Designing a minibinder against a Streptomyces phosphopantetheine-binding protein

A serine at the start of a helix is the most distinctive residue of this site on a phosphopantetheine-binding protein from Streptomyces. Its hydroxyl and backbone both offer hydrogen bonds, and beside it lie hydrophobic side chains bordered by charged ones.

The target sequence is: MTALVKEISELWGEYLDGCEVGADDDFFALGGNSLIGIRIIDRVTRDYGVELSVRDFYLAQTPARVAELIEQGRAQR

The starting binder, 78 residues long, is: SSEKEELIEQIREMIEKLEEYEEDHGFDEDDPIKKFIEDLIEDLKSLENRVESSDEVSEEEREIVEELKDYIYNKILN

Backbone model:
Amino acid sequence: MTALVKEISELWGEYLDGCEVGADDDFFALGGNSLIGIRIIDRVTRDYGVELSVRDFYLAQTPARVAELIEQGRAQR
Amino acid sequence: SSEKEELIEQIREMIEKLEEYEEDHGFDEDDPIKKFIEDLIEDLKSLENRVESSDEVSEEEREIVEELKDYIYNKILN
Repeated sequence: MTALVKEISELWGEYLDGCEVGADDDFFALGGNSLIGIRIIDRVTRDYGVELSVRDFYLAQTPARVAELIEQGRAQR
Repeated sequence: SSEKEELIEQIREMIEKLEEYEEDHGFDEDDPIKKFIEDLIEDLKSLENRVESSDEVSEEEREIVEELKDYIYNKILN
């Protein structure tokens, strides 16, 4: 698990009441909803300096896939 | 009282704008943005009901609404 994937997993756990979150765990299966999702998207944008769209977040659903999106956003900047 | 009413009005306005946005754009049934907007509307309605039923509005509820306003108006509707 990369450092970024671990960071995203920990971030999700923070918003999901300390739930232990694995790299391939589905955000919505863990009890996430759209309100929590918006807060995470905003936090990622601020912390990593990339624009994470709602569409991309809803399609990614896991910390590993979100981390890939962040890496892609950094490469294009 | 007026704090509660102000918060409810803000939530209702967000719901109205999202409903208009969805009507205006005609998203495909399997478009993730369509599901997201519909889920968001449903979650906002649940939040509205919780605020309406409460005697007091918590600071946490105000902060959540402010965060949602910033995101919805700046990132979704614009």

All structures and outcomes here are predictions drawn from modelled interfaces, and none is measured.

In the starting model, the binder's second helix lays Phe36 against target Ser34, Ile38, Val54 and Tyr58, with binder Leu40 and Asp43 following along the same face. The third helix brings Leu68 to target Leu35, Tyr71 to target Ile38 and Val54, and Glu67 to target Arg39. Each design is made from the running best, initially this starting binder, and compared with it.

The first design combines F36W and D39I, and predicted affinity decreases. Both sit in the binder's second helix, where Phe36 nestles among hydrophobic groups and Asp39 only grazes target Ser34 and Tyr58. The variant cannot be placed reliably, so its contacts are unknown. Tryptophan may be too bulky, but the loss of the aspartate could also matter.

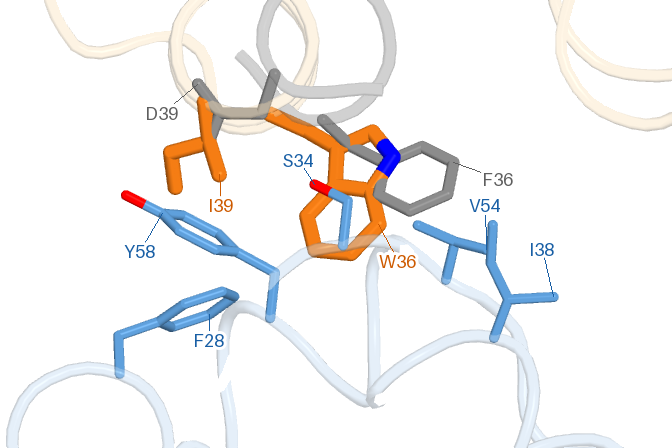
F36W and D39I near target Ser34, Ile38, Val54 and Tyr58, with old side chains in gray, new ones in orange and target residues in blue. In every panel, a dashed line is a polar contact in that particular model; the description keeps to bonds found in a majority of the models.

With F36L and L40S, the design comes out behind in the prediction. Both original side chains cover target Ser34 and Ile38. Shrinking one and making the other small and polar probably leaves this patch less buried, although the model offers no dependable arrangement to confirm it.

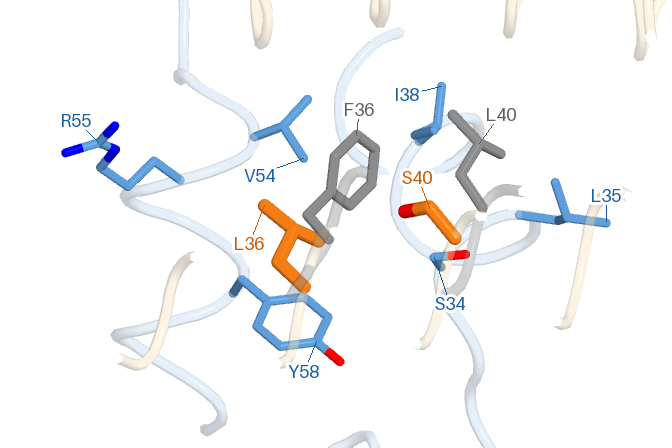
F36L and L40S beside target Ser34, Ile38, Val54 and Tyr58.

The pair L40E and E67T is strongly disfavored by the calculation. The first mutation puts a charge where leucine meets target Ile38, and the second removes the acid that pairs with target Arg39. How the variant sits is uncertain, but burying a carboxylate against hydrocarbon is a plausible cost.

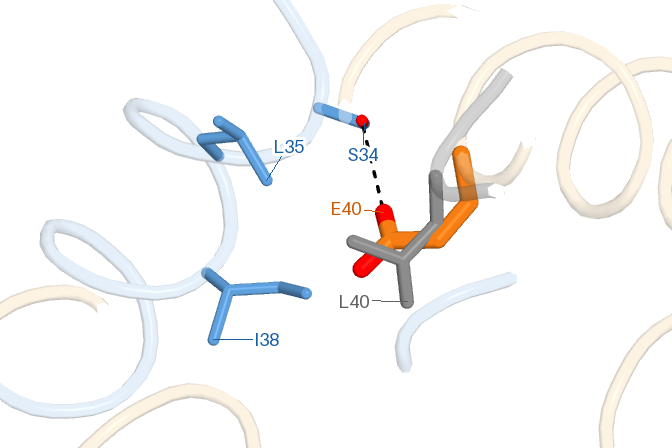
L40E beside target Ser34, Leu35 and Ile38.

When F36N is combined with E67K, the modelled interface deteriorates sharply. A small amide replaces the binder's aromatic ring, and a positive charge replaces the partner of target Arg39. Lost packing and charge repulsion could both contribute, and no trustworthy complex emerges.

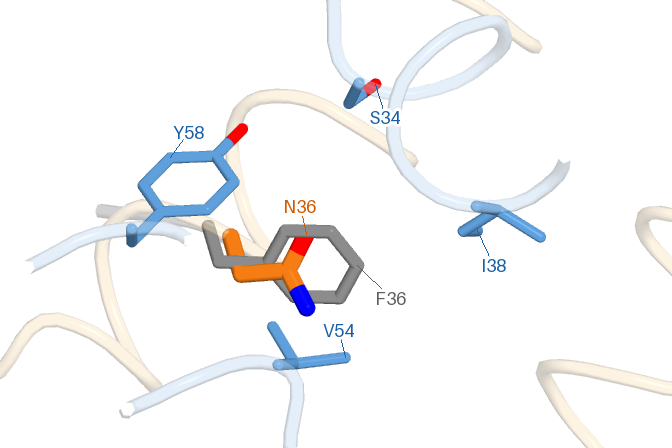
F36N laid onto the earlier design's pose, among target Ser34, Ile38, Val54 and Tyr58.

Predicted affinity decreases with F36V, D43E and E67D. Binder Asp43 originally touches target Asn33 and Leu35 and hydrogen-bonds to the backbone of target Ser34. The acid swaps preserve charge but alter reach, while valine offers less surface than phenylalanine. The new geometry is unresolved, and the starting binder remains the running best.

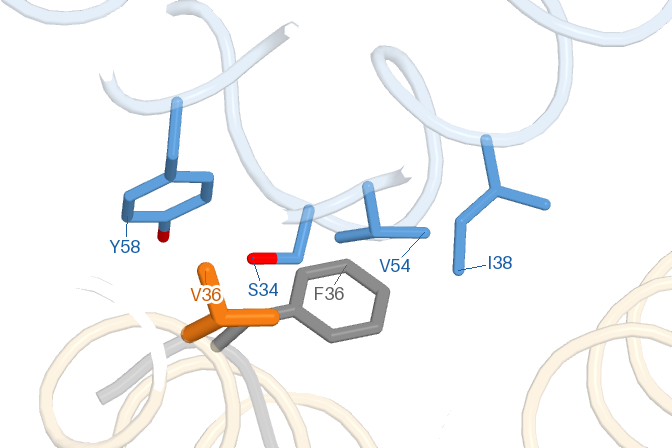
F36V among target Ser34, Ile38, Val54 and Tyr58.

The next design carries I64L alone, and the modelled interface improves. Isoleucine in the binder's third helix hardly reaches target Arg39, whereas leucine rests against it. Binder Leu44 and Leu47 also gain contact with target Leu35. Leucine is the same size as isoleucine but branches farther from the backbone, which may help it meet the arginine's hydrocarbon stem. I64L is carried forward.

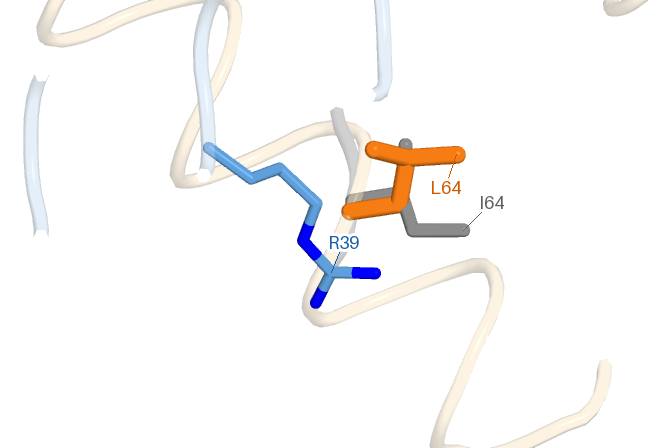
I64L beside target Arg39.

Y21F leaves predicted affinity essentially unchanged. This position is in the binder's first helix, and neither ring makes lasting contact with the target, so the hydroxyl presumably matters little to the interface. The mutation is not kept.

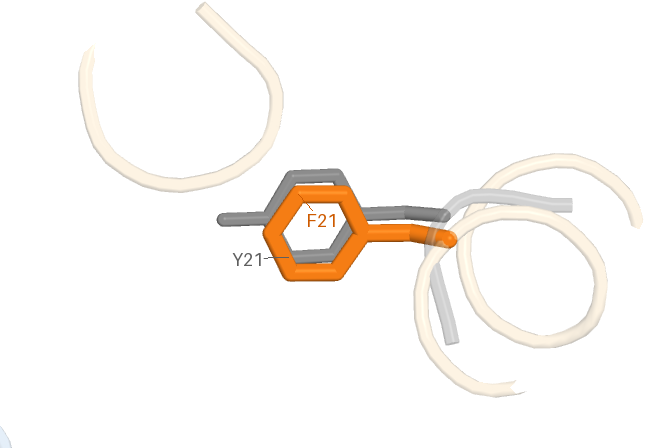
Y21F, with no target residue close enough to be drawn.

A design with P32Q, L40Y and D43E comes out far behind in the prediction. In the running best, Pro32 touches target Leu59, Leu40 lies against target Ser34 and Ile38, and Asp43 hydrogen-bonds to that serine's backbone and hydroxyl. Larger side chains may crowd this face of the second helix, though the variant's placement is too uncertain to tell.

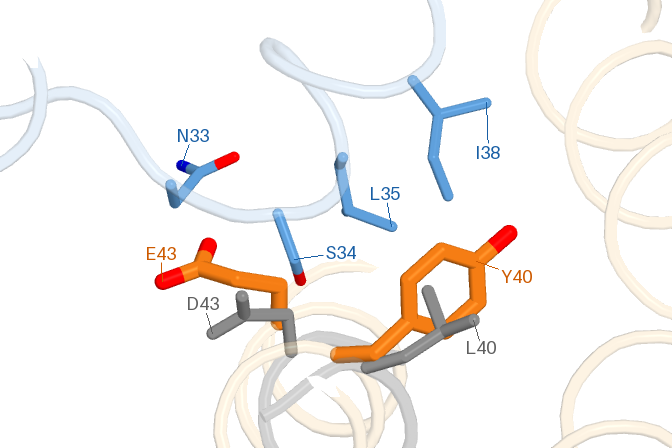
D43E and L40Y near target Asn33, Ser34, Leu35 and Ile38.

Combining the reversion L64I with Y71F decreases predicted affinity greatly. Binder position 64 loses contact with target Arg39, while Phe71 still meets target Ile38, Ile41 and Val54. Binder Asp43 loses its bond to the target Ser34 hydroxyl, although binder Lys75 gains a salt bridge to target Asp42. The drop exceeds the earlier gain from I64L, suggesting that the tyrosine hydroxyl also matters, but the ring's contacts do not show why.

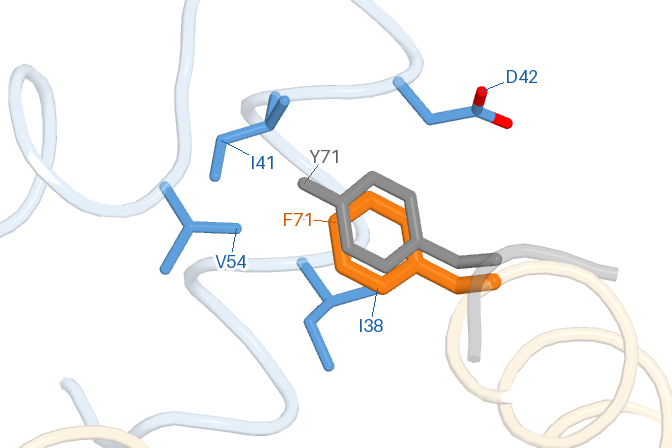
Y71F against target Ile38, Ile41, Asp42 and Val54.

On its own, D43S is disfavored by the calculation. The new serine still touches target Leu35 but gives up the contact with target Asn33 and the hydrogen bonds to target Ser34. Binder Asp39 and the Phe36 backbone bond to Ser34 instead, while Asp39 loses a bond to target Tyr58 and binder Leu44 and Leu47 leave target Leu35. Serine seems too short for this position.

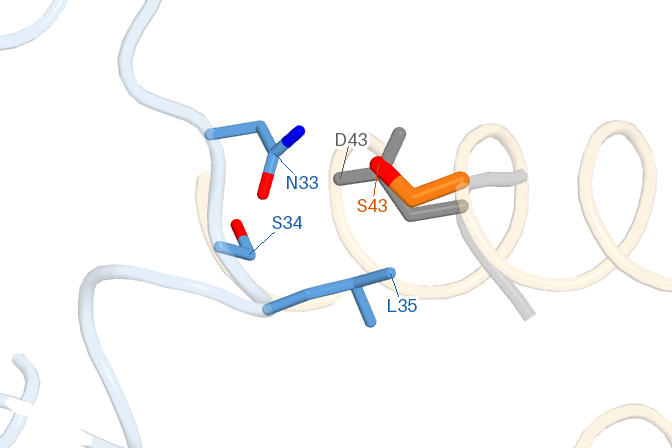
D43S beside target Asn33, Ser34 and Leu35.

Under F36M, L40P and L68H, the modelled interface deteriorates greatly. All the replaced residues touch target Ile38, and binder Leu68 also covers target Leu35. The model finds no convincing placement. Proline probably distorts the second helix, and histidine brings polarity to a hydrophobic contact, so little can be concluded about methionine itself.

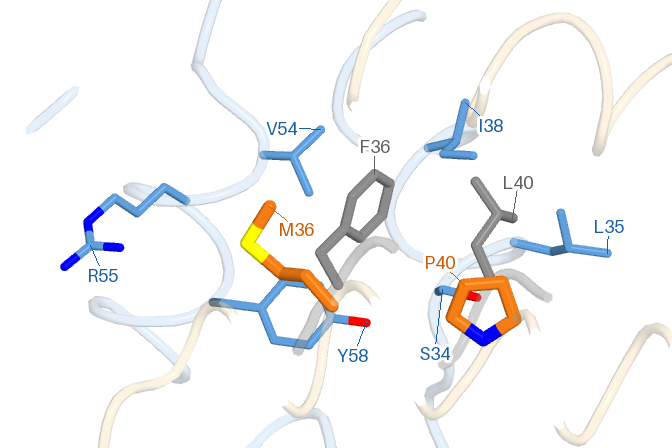
F36M and L40P near target Ser34, Leu35, Ile38 and Tyr58.

F36L, E63M and Y71F together put the design far behind in the prediction. Binder Glu63, in the third helix, only brushes target Arg39, whereas both mutated rings lie on target Ile38 and Val54. The ring mutations are therefore the likelier causes, but there is no reliable complex in which to check.

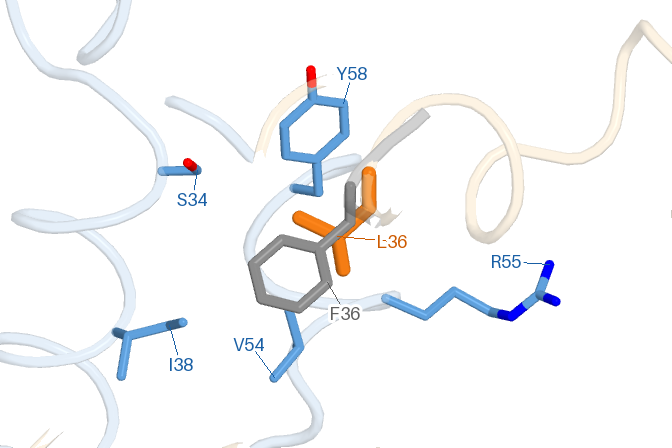
F36L among target Ser34, Ile38, Val54 and Tyr58.

With I33V, K35L and E67L, predicted affinity increases. In the binder's second helix, Val33 keeps the contacts with target Val54 and Arg55, and the new Leu35 lies on target Tyr58 as the lysine did. Binder Leu67 trades the salt bridge for packing against target Arg39 and Asp42, and binder Ile76 now reaches target Val54. Exposed salt bridges compete with water, so nonpolar cover may be worth more here, although no mutation is tested alone. All three join I64L in the running best.

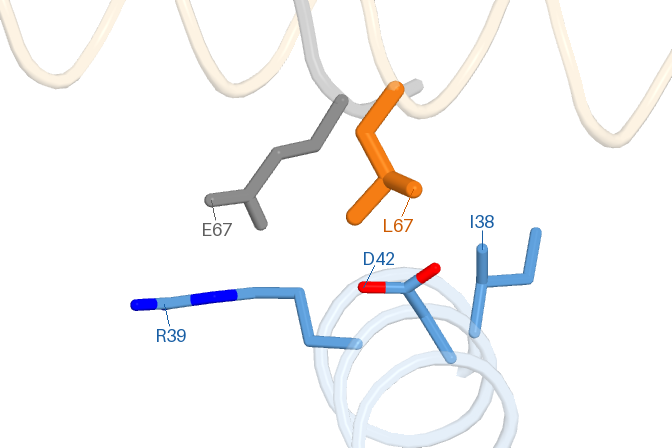
E67L beside target Ile38, Arg39 and Asp42.

The calculation strongly disfavors a design with V33N and D39K. Binder Asn33 loses target Val54 and scarcely reaches target Arg55, while Lys39 only skims target Ser34. Other contacts go too: binder Asp31 loses its salt bridge to target Arg55, Phe36 leaves target Ile38, and Tyr71 leaves target Ile41. The pattern suggests that the binder shifts, perhaps because asparagine is a poor partner for valine.

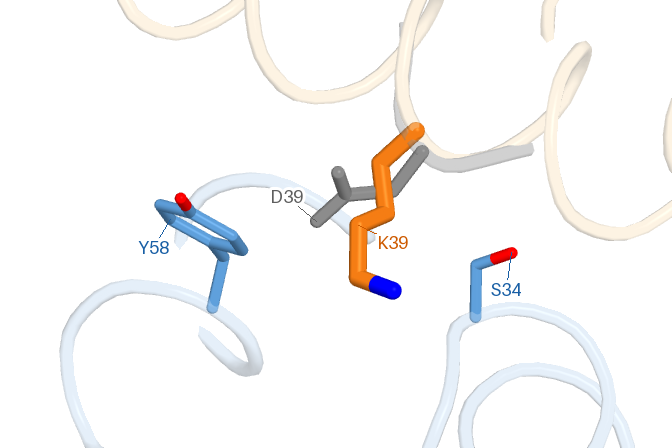
D39K near target Ser34 and Tyr58.

F36S paired with D43Q decreases predicted affinity steeply. Binder Ser36 still touches target Tyr58, and both its backbone and Asp39 bond to target Ser34, but the ring's packing with target Ile38 and Val54 disappears. Binder Gln43 touches target Asn33 and Leu35 without the aspartate's bonds to Ser34. The rearranged hydrogen bonds apparently cannot make up for the missing hydrophobic surface.

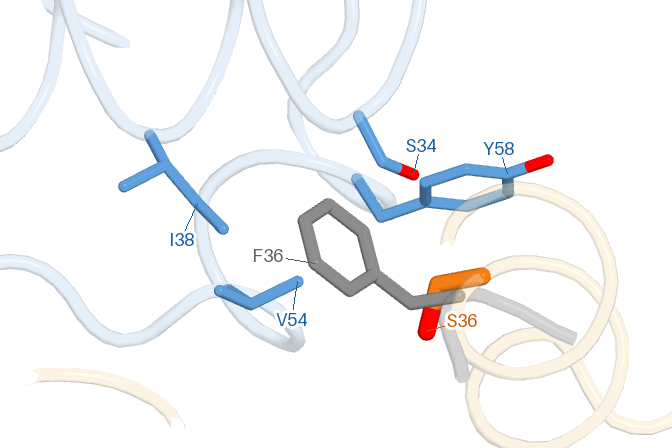
F36S among target Ser34, Ile38, Val54 and Tyr58.

D43Q paired with K75R comes out ahead in the prediction. Binder Gln43 hydrogen-bonds to target Asn33 and retains target Leu35, while binder Asp39 and the Phe36 backbone take over the bonding to target Ser34. In the third helix, Arg75 keeps the salt bridge to target Glu51 and adds packing against it. Binder Leu47 loses its contact with target Leu35. Either mutation may supply the gain, and both are kept. Since D43Q is tolerated here, F36S is the likely liability in the preceding design.

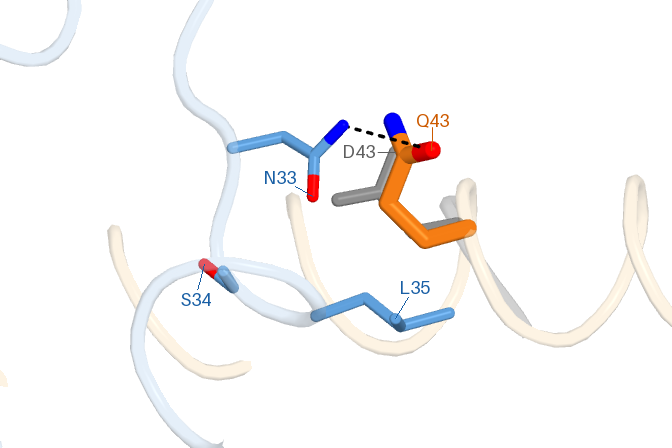
D43Q beside target Asn33, Ser34 and Leu35.

With F36Y alone, the modelled interface deteriorates markedly. The tyrosine reaches target Phe28 and bonds to the backbone of target Ser34, but no longer lies on target Ile38, and binder Gln43 loses its bond to target Asn33. Accommodating the hydroxyl appears to displace the ring. An added polar contact need not repay the packing it disturbs.

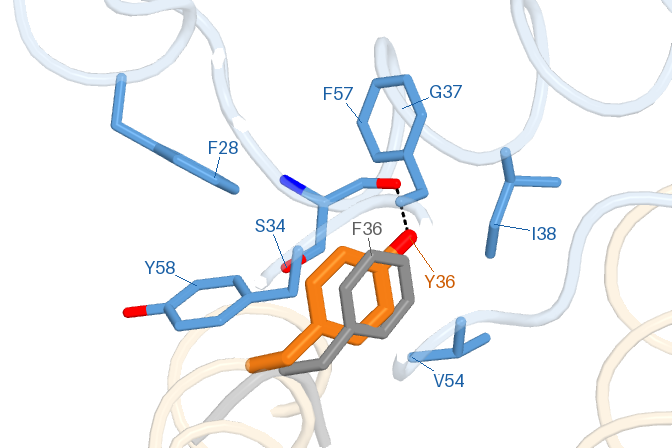
F36Y among target Phe28, Ser34, Ile38, Val54 and Tyr58.

A design bearing V33I, Q43K and E60K is heavily disfavored by the calculation. Binder Ile33 keeps the valine's partners, and position 60, in the third helix, has no persistent target contact in either form. Lys43 stays against target Asn33 and Leu35 but lacks the glutamine's hydrogen bond. Despite some new contacts elsewhere, binder Phe36 loses its backbone bond to target Ser34, and Leu64 leaves target Leu35 and Arg39. Q43K is a reasonable suspect, though its effect is not isolated.

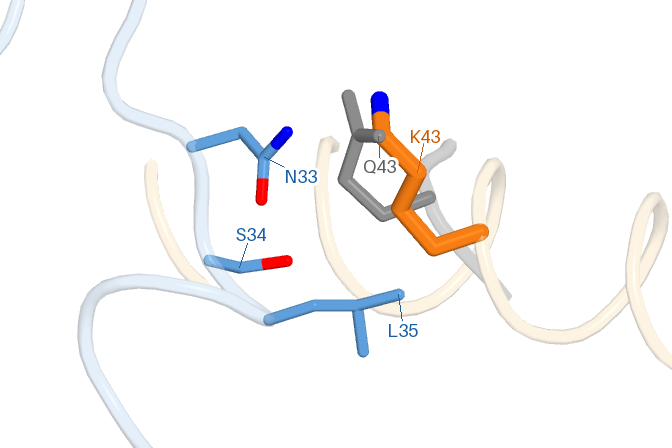
Q43K beside target Asn33, Ser34 and Leu35.

The best design overall carries I33V, K35L, D43Q, I64L, E67L and K75R. It comes out far ahead of the starting binder in the prediction, and its interface is modelled with confidence.

Its sequence is: SSEKEELIEQIREMIEKLEEYEEDHGFDEDDPVKLFIEDLIEQLKSLENRVESSDEVSEEERELVELLKDYIYNRILN

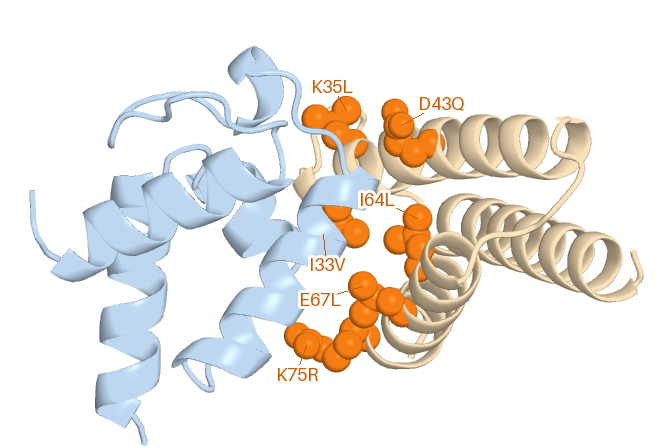
The final complex, with the target in pale blue, the binder in pale orange and side chains that differ from the start as orange spheres.

The predictions favor a binder with a hydrophobic center, where Phe36, Leu40, Leu68 and Tyr71 together cover target Leu35, Ile38, Val54 and Tyr58. Every design that replaces Phe36 falls behind, although only tyrosine is tested alone. Binder Tyr71 also bonds to the backbone of target Leu52 in the final model. Around this center, the calculation favors leucine at binder position 64 against target Arg39 and, as a group, the nonpolar Val33, Leu35 and Leu67.

At the polar edges, the favored arrangement has binder Asp39 and the Phe36 backbone bonding to target Ser34, Gln43 bonding to target Asn33, and Arg75 pairing with target Glu51. The predictions argue against tyrosine at binder position 36 and serine at 43. With less certainty, because the mutations come in combinations, they also discourage shrinking Phe36, removing the Tyr71 hydroxyl, placing lysine at 39 or 43, and putting polar residues or proline into the binder's hydrophobic face.